Target, the cellobiose-specific IIA component of a bacterial phosphotransferase system: MNYEEIIMELIVNSGNARSKAMEAIQAAKAGNILEARELHKKAGAELSKAHQAQTQLIQDEATGNPKTITLLLIHAQDHLMNAMTIRDLAEEFIDMYENLQLQNHKREEKK

Starting design, an 81-residue minibinder: SNEEKEKLKEKLKELFELFMKLVRKAVKEGLFTEKILEKMEAKREDYEEMIKNGSIKSLKFNIEAVELAILLVKKRLAENQ

Backbone model:
Amino acid sequence: MNYEEIIMELIVNSGNARSKAMEAIQAAKAGNILEARELHKKAGAELSKAHQAQTQLIQDEATGNPKTITLLLIHAQDHLMNAMTIRDLAEEFIDMYENLQLQNHKREEKK
Amino acid sequence: SNEEKEKLKEKLKELFELFMKLVRKAVKEGLFTEKILEKMEAKREDYEEMIKNGSIKSLKFNIEAVELAILLVKKRLAENQ
């Protein structure tokens, strides 16, 4: 897989992961905690694909074929890091919405 | 706004189709592998779901992502000229 293909995978898979993480937050906000957890897991799967593309660059460098660092590569790495951060935060938001749902259930049971 | 969201959905749809057209061209010209075409075609369902359910922020982020991917493929095709 050539350099452009690797950058393409970084960008596309990171974008998909970020979107799935954001959808997970929205599902949790809507009360659909099981769906939120599934979407969060899918976001992790997309991040794994993006990591595999990054690993290819590291392997190429380790075998004596370092790539020129470009602004486009740096930006692709920013997309990956942003997606990782959003996925990590999405878990916290899902936990928060799940706890709010449980608190509402407890109040309804006392009535 | 709902109007802004619909414009972004249409734009992402158009960009993904352009991206796939360029990827298929790059593969036909021997510049990209059949494997990358398979991987990108597999993303179609993810983009369809995002267009259906995605927030304005998710749509904007992925529009930028696909625009950069298009730039990459166009650059590679131009270098082959």

The site was a largely helical face of the target. At one end, the target's Met8 was surrounded by the binder's Phe19, Val23, Phe32, Ile36, Met40 and Leu72, with the acidic target residues Glu4, Glu5 and Glu9 alongside. From there the binder's second and third helices ran past the target's Val12 toward its Arg18, Ser19 and Glu23.

All structures and changes in binding described here were computed, and none was measured at the bench. Each variant was built on the template, meaning the best design up to that point, and compared with it.

## Variant 1: positions 39 and 40

Mutating lysine 39 to methionine and methionine 40 to asparagine brought a large loss in predicted engagement of the target. In the binder's second helix, Lys39 had formed a salt bridge with target Glu9, while Met40 lay against target Met8 and Val12. Met39 still touched Glu9 but had no charge to offer, and Asn40 traded both nonpolar contacts for a hydrogen bond to Glu9. Either change could have been responsible.

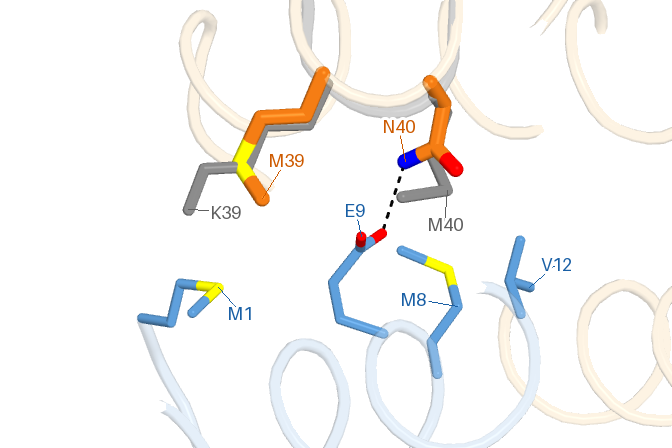
Lysine 39 to methionine and methionine 40 to asparagine near target Met8, Glu9 and Val12, with old side chains gray, new ones orange and target residues blue. Throughout, dashed lines are the polar contacts of just the one model drawn; some don't hold up in repeat predictions, and the text doesn't count them.

## Variant 2: position 36

With isoleucine 36 changed to glutamine, the predicted affinity was lower than the template's. Gln36, in the second helix, kept the isoleucine's contacts with target Glu5, Met8 and Glu9 and added a hydrogen bond to Glu9. However, binder Val23 lost touch with Met8. Burying an amide beside a methionine probably cost more than the hydrogen bond repaid.

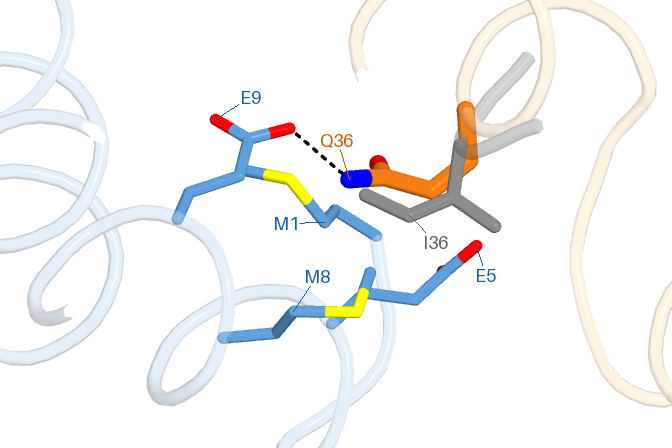
Isoleucine 36 to glutamine, with target Glu5, Met8 and Glu9.

## Variant 3: position 47

After the mutation of tyrosine 47 to leucine, modelled binding moved downward. The tyrosine had reached from the second helix to target Val12, whereas leucine found no lasting partner. Binder Asp46 picked up a hydrogen bond to target Asn16, but this apparently did not make up for the shorter reach at position 47.

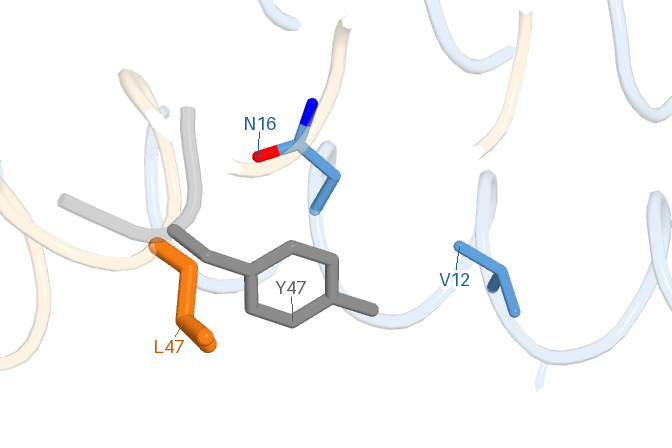
Tyrosine 47 to leucine, with target Val12 and Asn16.

## Variant 4: position 72

Changing leucine 72 to alanine left predicted engagement about the same. From the third helix, the leucine had contacted the target's Glu4, Ile7, Met8 and Leu72, all of which alanine only grazed. Binder Val73 came against Met8, while Val23 and Met40 lost it. For all its contacts, the leucine seemed to contribute little that the interface could not do without.

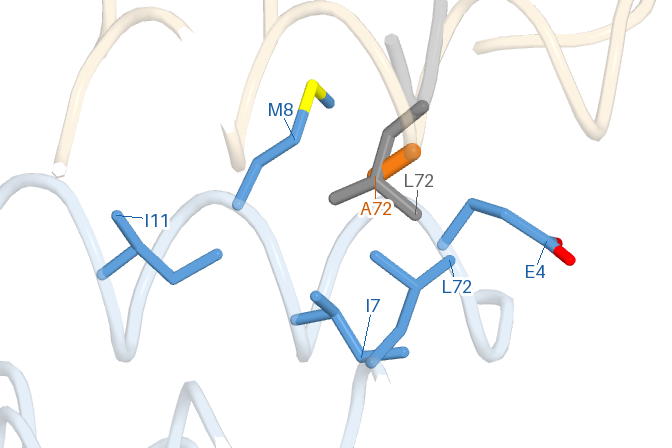
Leucine 72 to alanine, with the target's Glu4, Ile7, Met8 and Leu72.

## Variant 5: positions 61 and 72

The variant combining phenylalanine 61 to aspartate with leucine 72 to asparagine had roughly the template's predicted affinity. Phe61, in the third helix, had rested against target Gly15, Arg18 and His79. Asp61 kept only Arg18, now with a salt bridge. Asn72 stayed against target Glu4 and Ile7 and hydrogen-bonded to the Glu4 backbone. The new polar interactions may have offset the lost nonpolar surface, though the two mutations could also have masked each other.

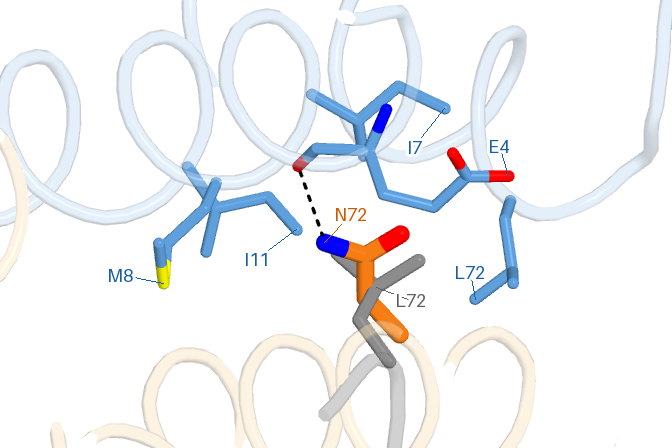
Leucine 72 to asparagine, with the target's Glu4, Ile7, Met8 and Leu72.

## Variant 6: positions 32 and 49

With phenylalanine 32 to threonine and glutamate 49 to aspartate, modelled binding fell steeply. Phe32, in the loop after the first helix, had covered target Glu4, Glu5 and Met8, while Glu49 sat near the like charge of target Glu23. The variant could not be placed reliably on the target, so its contacts were unknown. Losing the ring seemed the likelier cause, but this pair could not establish that.

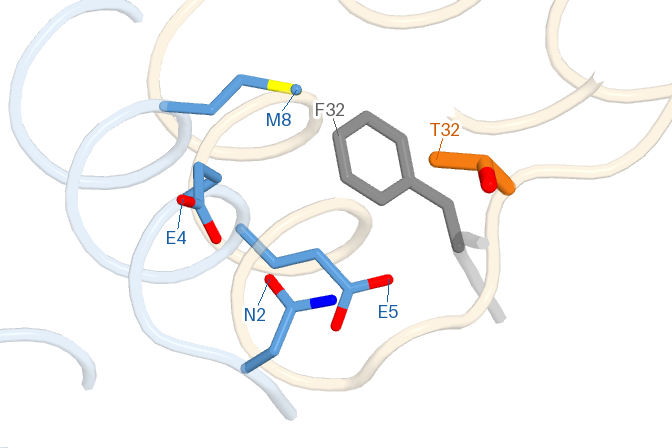
Phenylalanine 32 to threonine, laid onto the template's pose, with target Glu4, Glu5 and Met8.

## Variant 7: position 40

The predicted outcome of methionine 40 to isoleucine was a loss. Isoleucine held on to target Met8 but no longer reached Val12, which binder Phe19 now touched, and binder Val23 came away from Met8. Being nonpolar was evidently not enough here. The long, flexible methionine probably spanned the two target residues better than a short, branched side chain could.

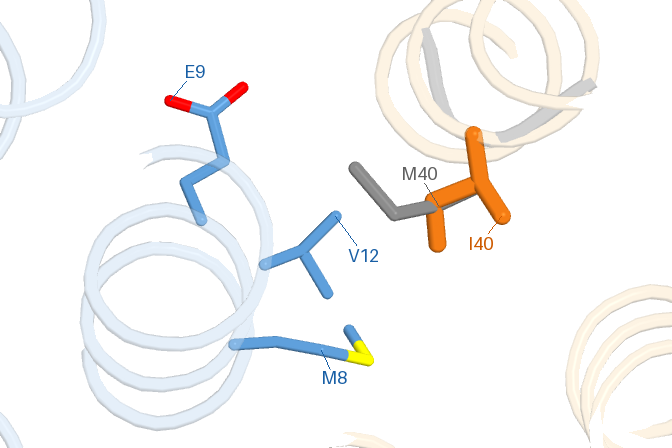
Methionine 40 to isoleucine, with target Met8, Glu9 and Val12.

## Variant 8: positions 23 and 71

Valine 23 to leucine, together with leucine 71 to isoleucine, raised the predicted affinity, and this variant became the template. Leu23, in the first helix, met target Met8 as valine had, and position 71 made no persistent target contact in either form.

The gains lay farther off, where binder Ser55 hydrogen-bonded to target Glu23 and Lys57 settled against target Met22. Binder Glu49 also escaped the repulsion of Glu23, although Tyr47 let go of target Val12 and Leu31 lost its backbone hydrogen bond to target Asn2. The binder may have reseated slightly, but neither mutation could be credited alone.

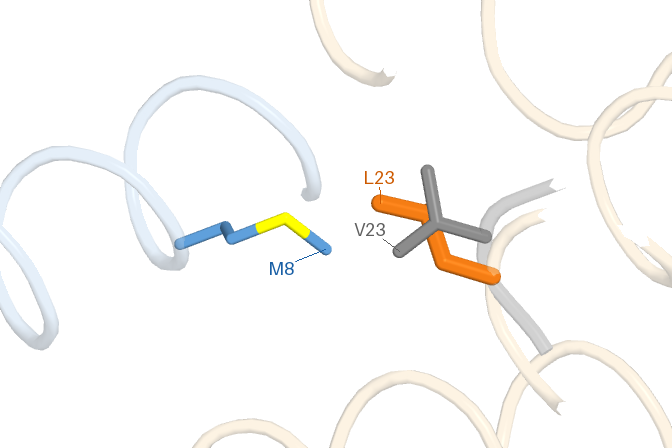
Valine 23 to leucine, with target Met8.

## Variant 9: position 72

On the new template, leucine 72 to methionine moved modelled binding downward. Methionine touched the same target residues as leucine, namely Glu4, Ile7, Met8 and Leu72. Yet binder Leu23 lost Met8, and Ser55 lost its hydrogen bonds to target Glu23. Since shorter residues had been tolerated here, the longer chain may have nudged the binder out of position.

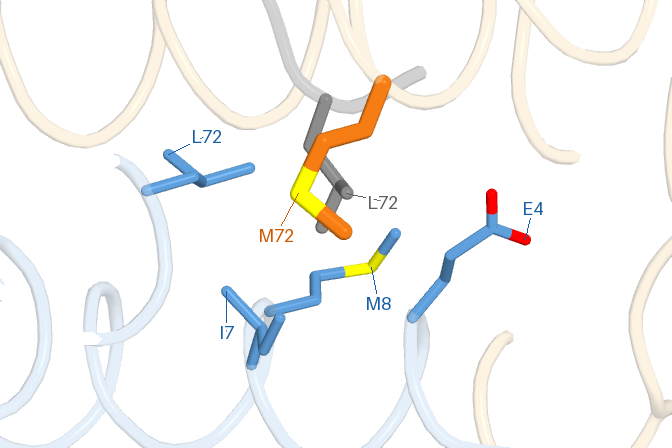
Leucine 72 to methionine, with the target's Glu4, Ile7, Met8 and Leu72.

## Variant 10: position 72

Changing leucine 72 to tyrosine produced a large loss in predicted engagement. The ring contacted the target's Glu4, Ile7 and Leu72 but not Met8. New salt bridges, from binder Glu64 to target Arg18 and binder Arg76 to target Glu4, did not rescue it. Taken with alanine, asparagine and methionine, this suggested a space that accepted smaller side chains more readily than larger ones.

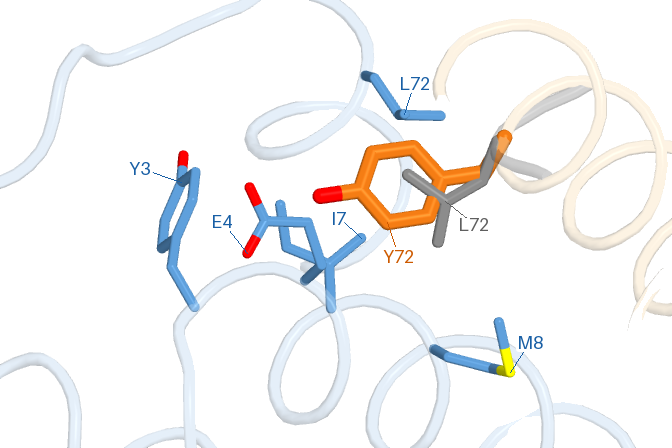
Leucine 72 to tyrosine, with the target's Tyr3, Glu4, Ile7, Met8 and Leu72.

## Variant 11: position 32

With phenylalanine 32 mutated to histidine, the predicted affinity was far below the template's. No dependable binding pose emerged, leaving nothing to compare with the phenylalanine's contacts at target Glu4, Glu5 and Met8. Histidine is also aromatic, but it is smaller and much more polar, and presumably made a poor cover for the methionine.

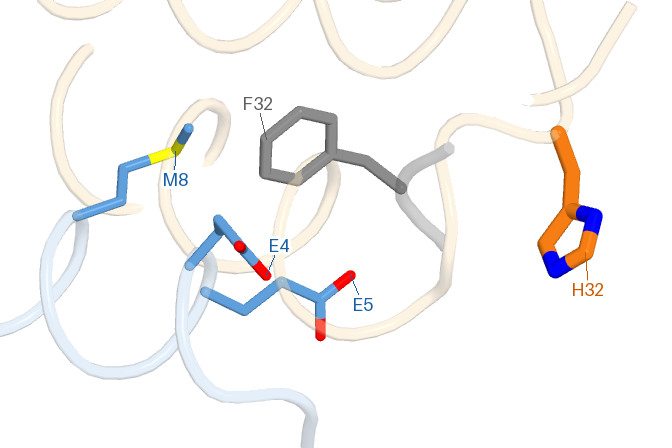
Phenylalanine 32 to histidine, laid onto the template's pose, with target Glu4, Glu5 and Met8.

## Variant 12: position 32

After phenylalanine 32 to valine, modelled binding dropped sharply. Valine reached only target Glu5, giving up Glu4 and Met8, and binder Ile36 and Met40 lost Met8 as well. A small hydrophobe was thus no substitute, and the phenyl ring appeared to hold together the whole cluster around Met8.

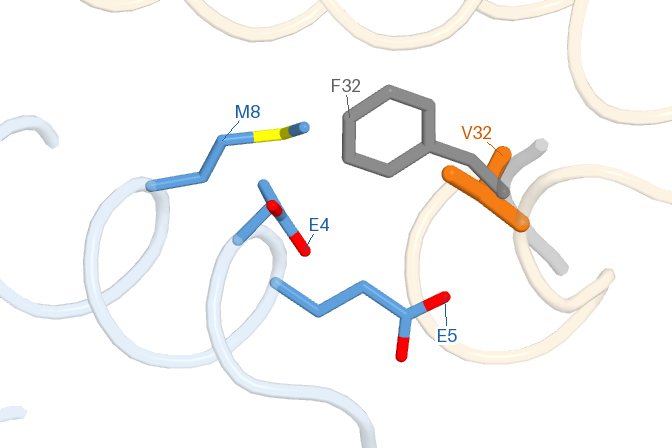
Phenylalanine 32 to valine, with target Glu4, Glu5 and Met8.

## Variant 13: positions 32 and 43

The predicted result of phenylalanine 32 to tyrosine with lysine 43 to glutamine was a loss. Tyr32 kept the ring's contacts and added a hydrogen bond to target Glu4, though binder Met40 slipped off target Met8. In the second helix, Lys43 had hydrogen-bonded to target Asn13 and formed a salt bridge with target Glu46, despite the like charge of target Lys49 nearby. Gln43 stayed against target Val12 and hydrogen-bonded to Asn16 and Glu46 instead. The added hydroxyl, the missing charge or both could have been the cause.

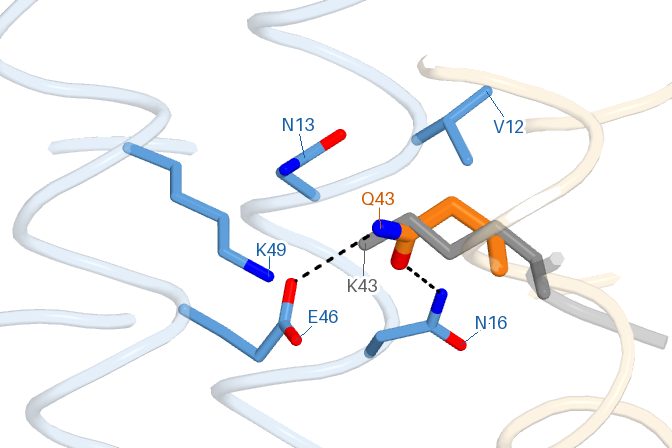
Lysine 43 to glutamine, with target Val12, Asn13, Asn16, Glu46 and Lys49.

## Variant 14: positions 39 and 47

The variant carrying lysine 39 to asparagine and tyrosine 47 to isoleucine had a much lower predicted affinity. Asn39 reduced the salt bridge with target Glu9 to a hydrogen bond. Tyr47 had only brushed target Val12 and Asn16 in this template, and isoleucine made no stable contact. Binder Ser55 and Lys57 also released target Glu23 and Met22. Both variants lacking Lys39 had now fared poorly, but each carried a second mutation at a position that was sensitive by itself.

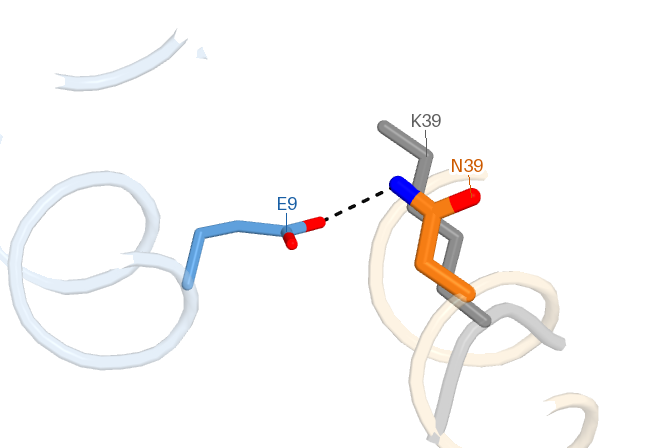
Lysine 39 to asparagine, with target Glu9.

## Variant 15: position 62

With asparagine 62 changed to aspartate, modelled binding moved upward, and the mutation was carried into the template. Both residues hydrogen-bonded from the third helix to target Ser19, and a carboxylate may simply have been the stronger acceptor. Nearby, binder Tyr47 gained a hydrogen bond to target Asn16, Phe61 met Ser19, and Glu64 formed a salt bridge with target Arg18. These apparently outweighed a few losses, including binder Ala65's contact with target Ile11.

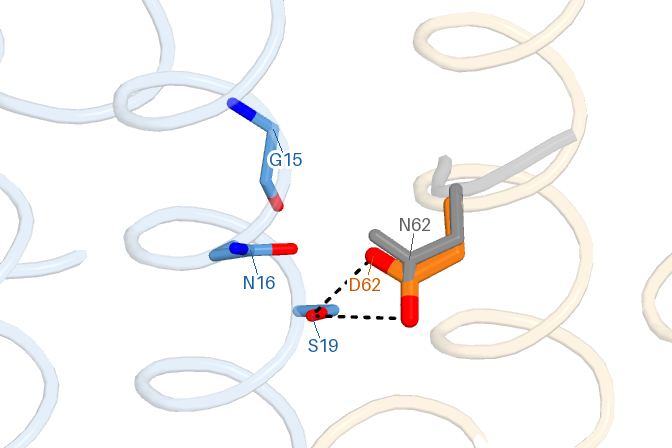
Asparagine 62 to aspartate, with target Gly15, Asn16 and Ser19.

## Variant 16: positions 46 and 65

Aspartate 46 to arginine and alanine 65 to tyrosine together caused a large loss in predicted engagement. Arg46, in the second helix, gave up a salt bridge with target Lys20 and hydrogen-bonded to target Asn16 and Ser19. In the third helix, Tyr65 pressed against target Ile11, Ser14, Gly15 and His79, where alanine had made only glancing contact. Meanwhile binder Met50 lost target Ser19 and Glu23, and Lys57 lost Met22. The added bulk at either position may have propped the surfaces apart.

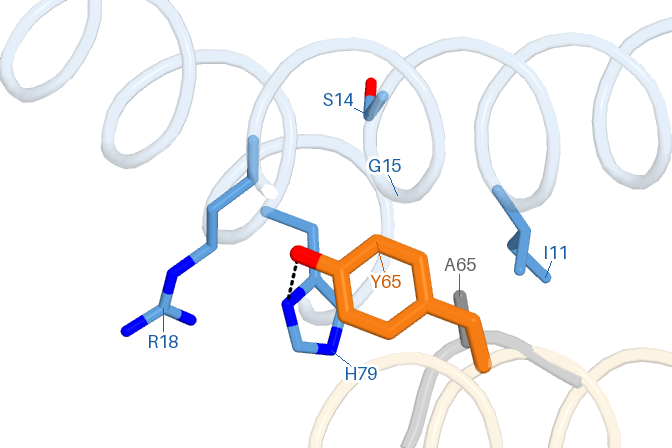
Alanine 65 to tyrosine, with target Ile11, Ser14, Gly15, Arg18 and His79.

## Variant 17: position 73

Valine 73 to leucine gave about the same predicted affinity, and the template was retained. Leucine reached from the third helix to target Met8, which valine had scarcely touched, but binder Ile36 lost its own contact with that residue. One nonpolar contact seemed merely to have replaced another.

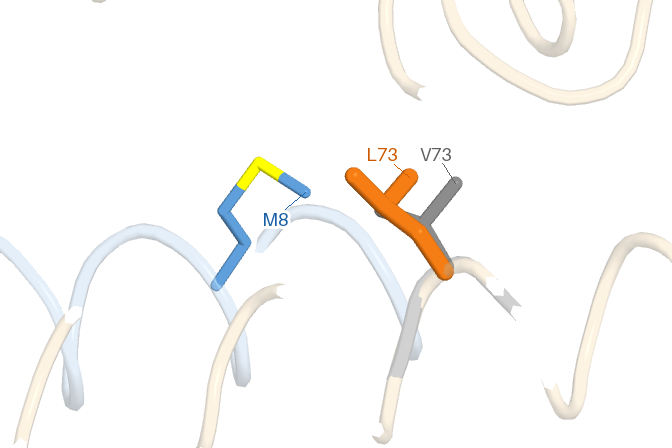
Valine 73 to leucine, with target Met8.

## The final design

The best design was variant 15, which carried valine 23 to leucine, leucine 71 to isoleucine and asparagine 62 to aspartate. It was predicted to bind far better than the starting design, with a confidently modelled interface.

Its sequence: SNEEKEKLKEKLKELFELFMKLLRKAVKEGLFTEKILEKMEAKREDYEEMIKNGSIKSLKFDIEAVELAIILVKKRLAENQ

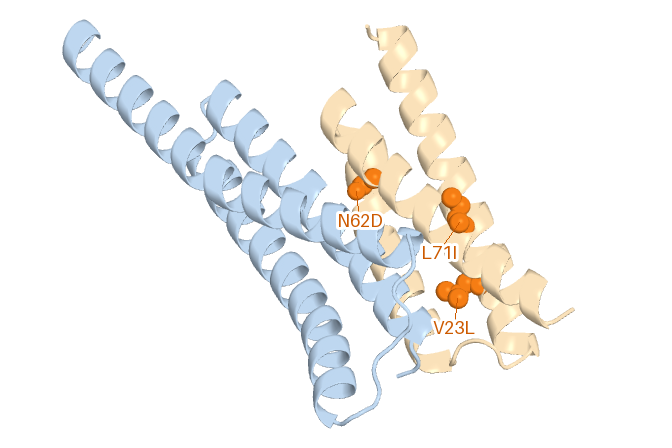
The final complex, with the target pale blue, the binder pale orange and side chains that differ from the start as orange spheres.

## What the target wants from a binder

The predictions favored a close-fitting nonpolar collar around target Met8. Phenylalanine at binder position 32 was the clearest requirement, supported by isoleucine at 36 and by methionine at 40, which also reached target Val12. Leucine at 23 belonged to the same collar, though it was only tested alongside isoleucine at 71. Position 72 tolerated leucine or something smaller.

Farther along, the predictions favored aspartate at binder position 62 facing target Ser19, and tyrosine at 47 within reach of Asn16. The better designs also joined binder Ser55 to target Glu23 and Lys57 to Met22. Binder Lys39, Lys43 and Asp46, matched with target Glu9, Glu46 and Lys20, looked worth keeping, although none was changed alone.

The changes to avoid, on these predictions, were smaller or more polar residues at 32, 36 and 40, aliphatic replacements at 47, larger residues at 72, and added bulk at 46 and 65 together. An extra hydrogen bond or salt bridge did not rescue variants that disturbed the fit around target Met8.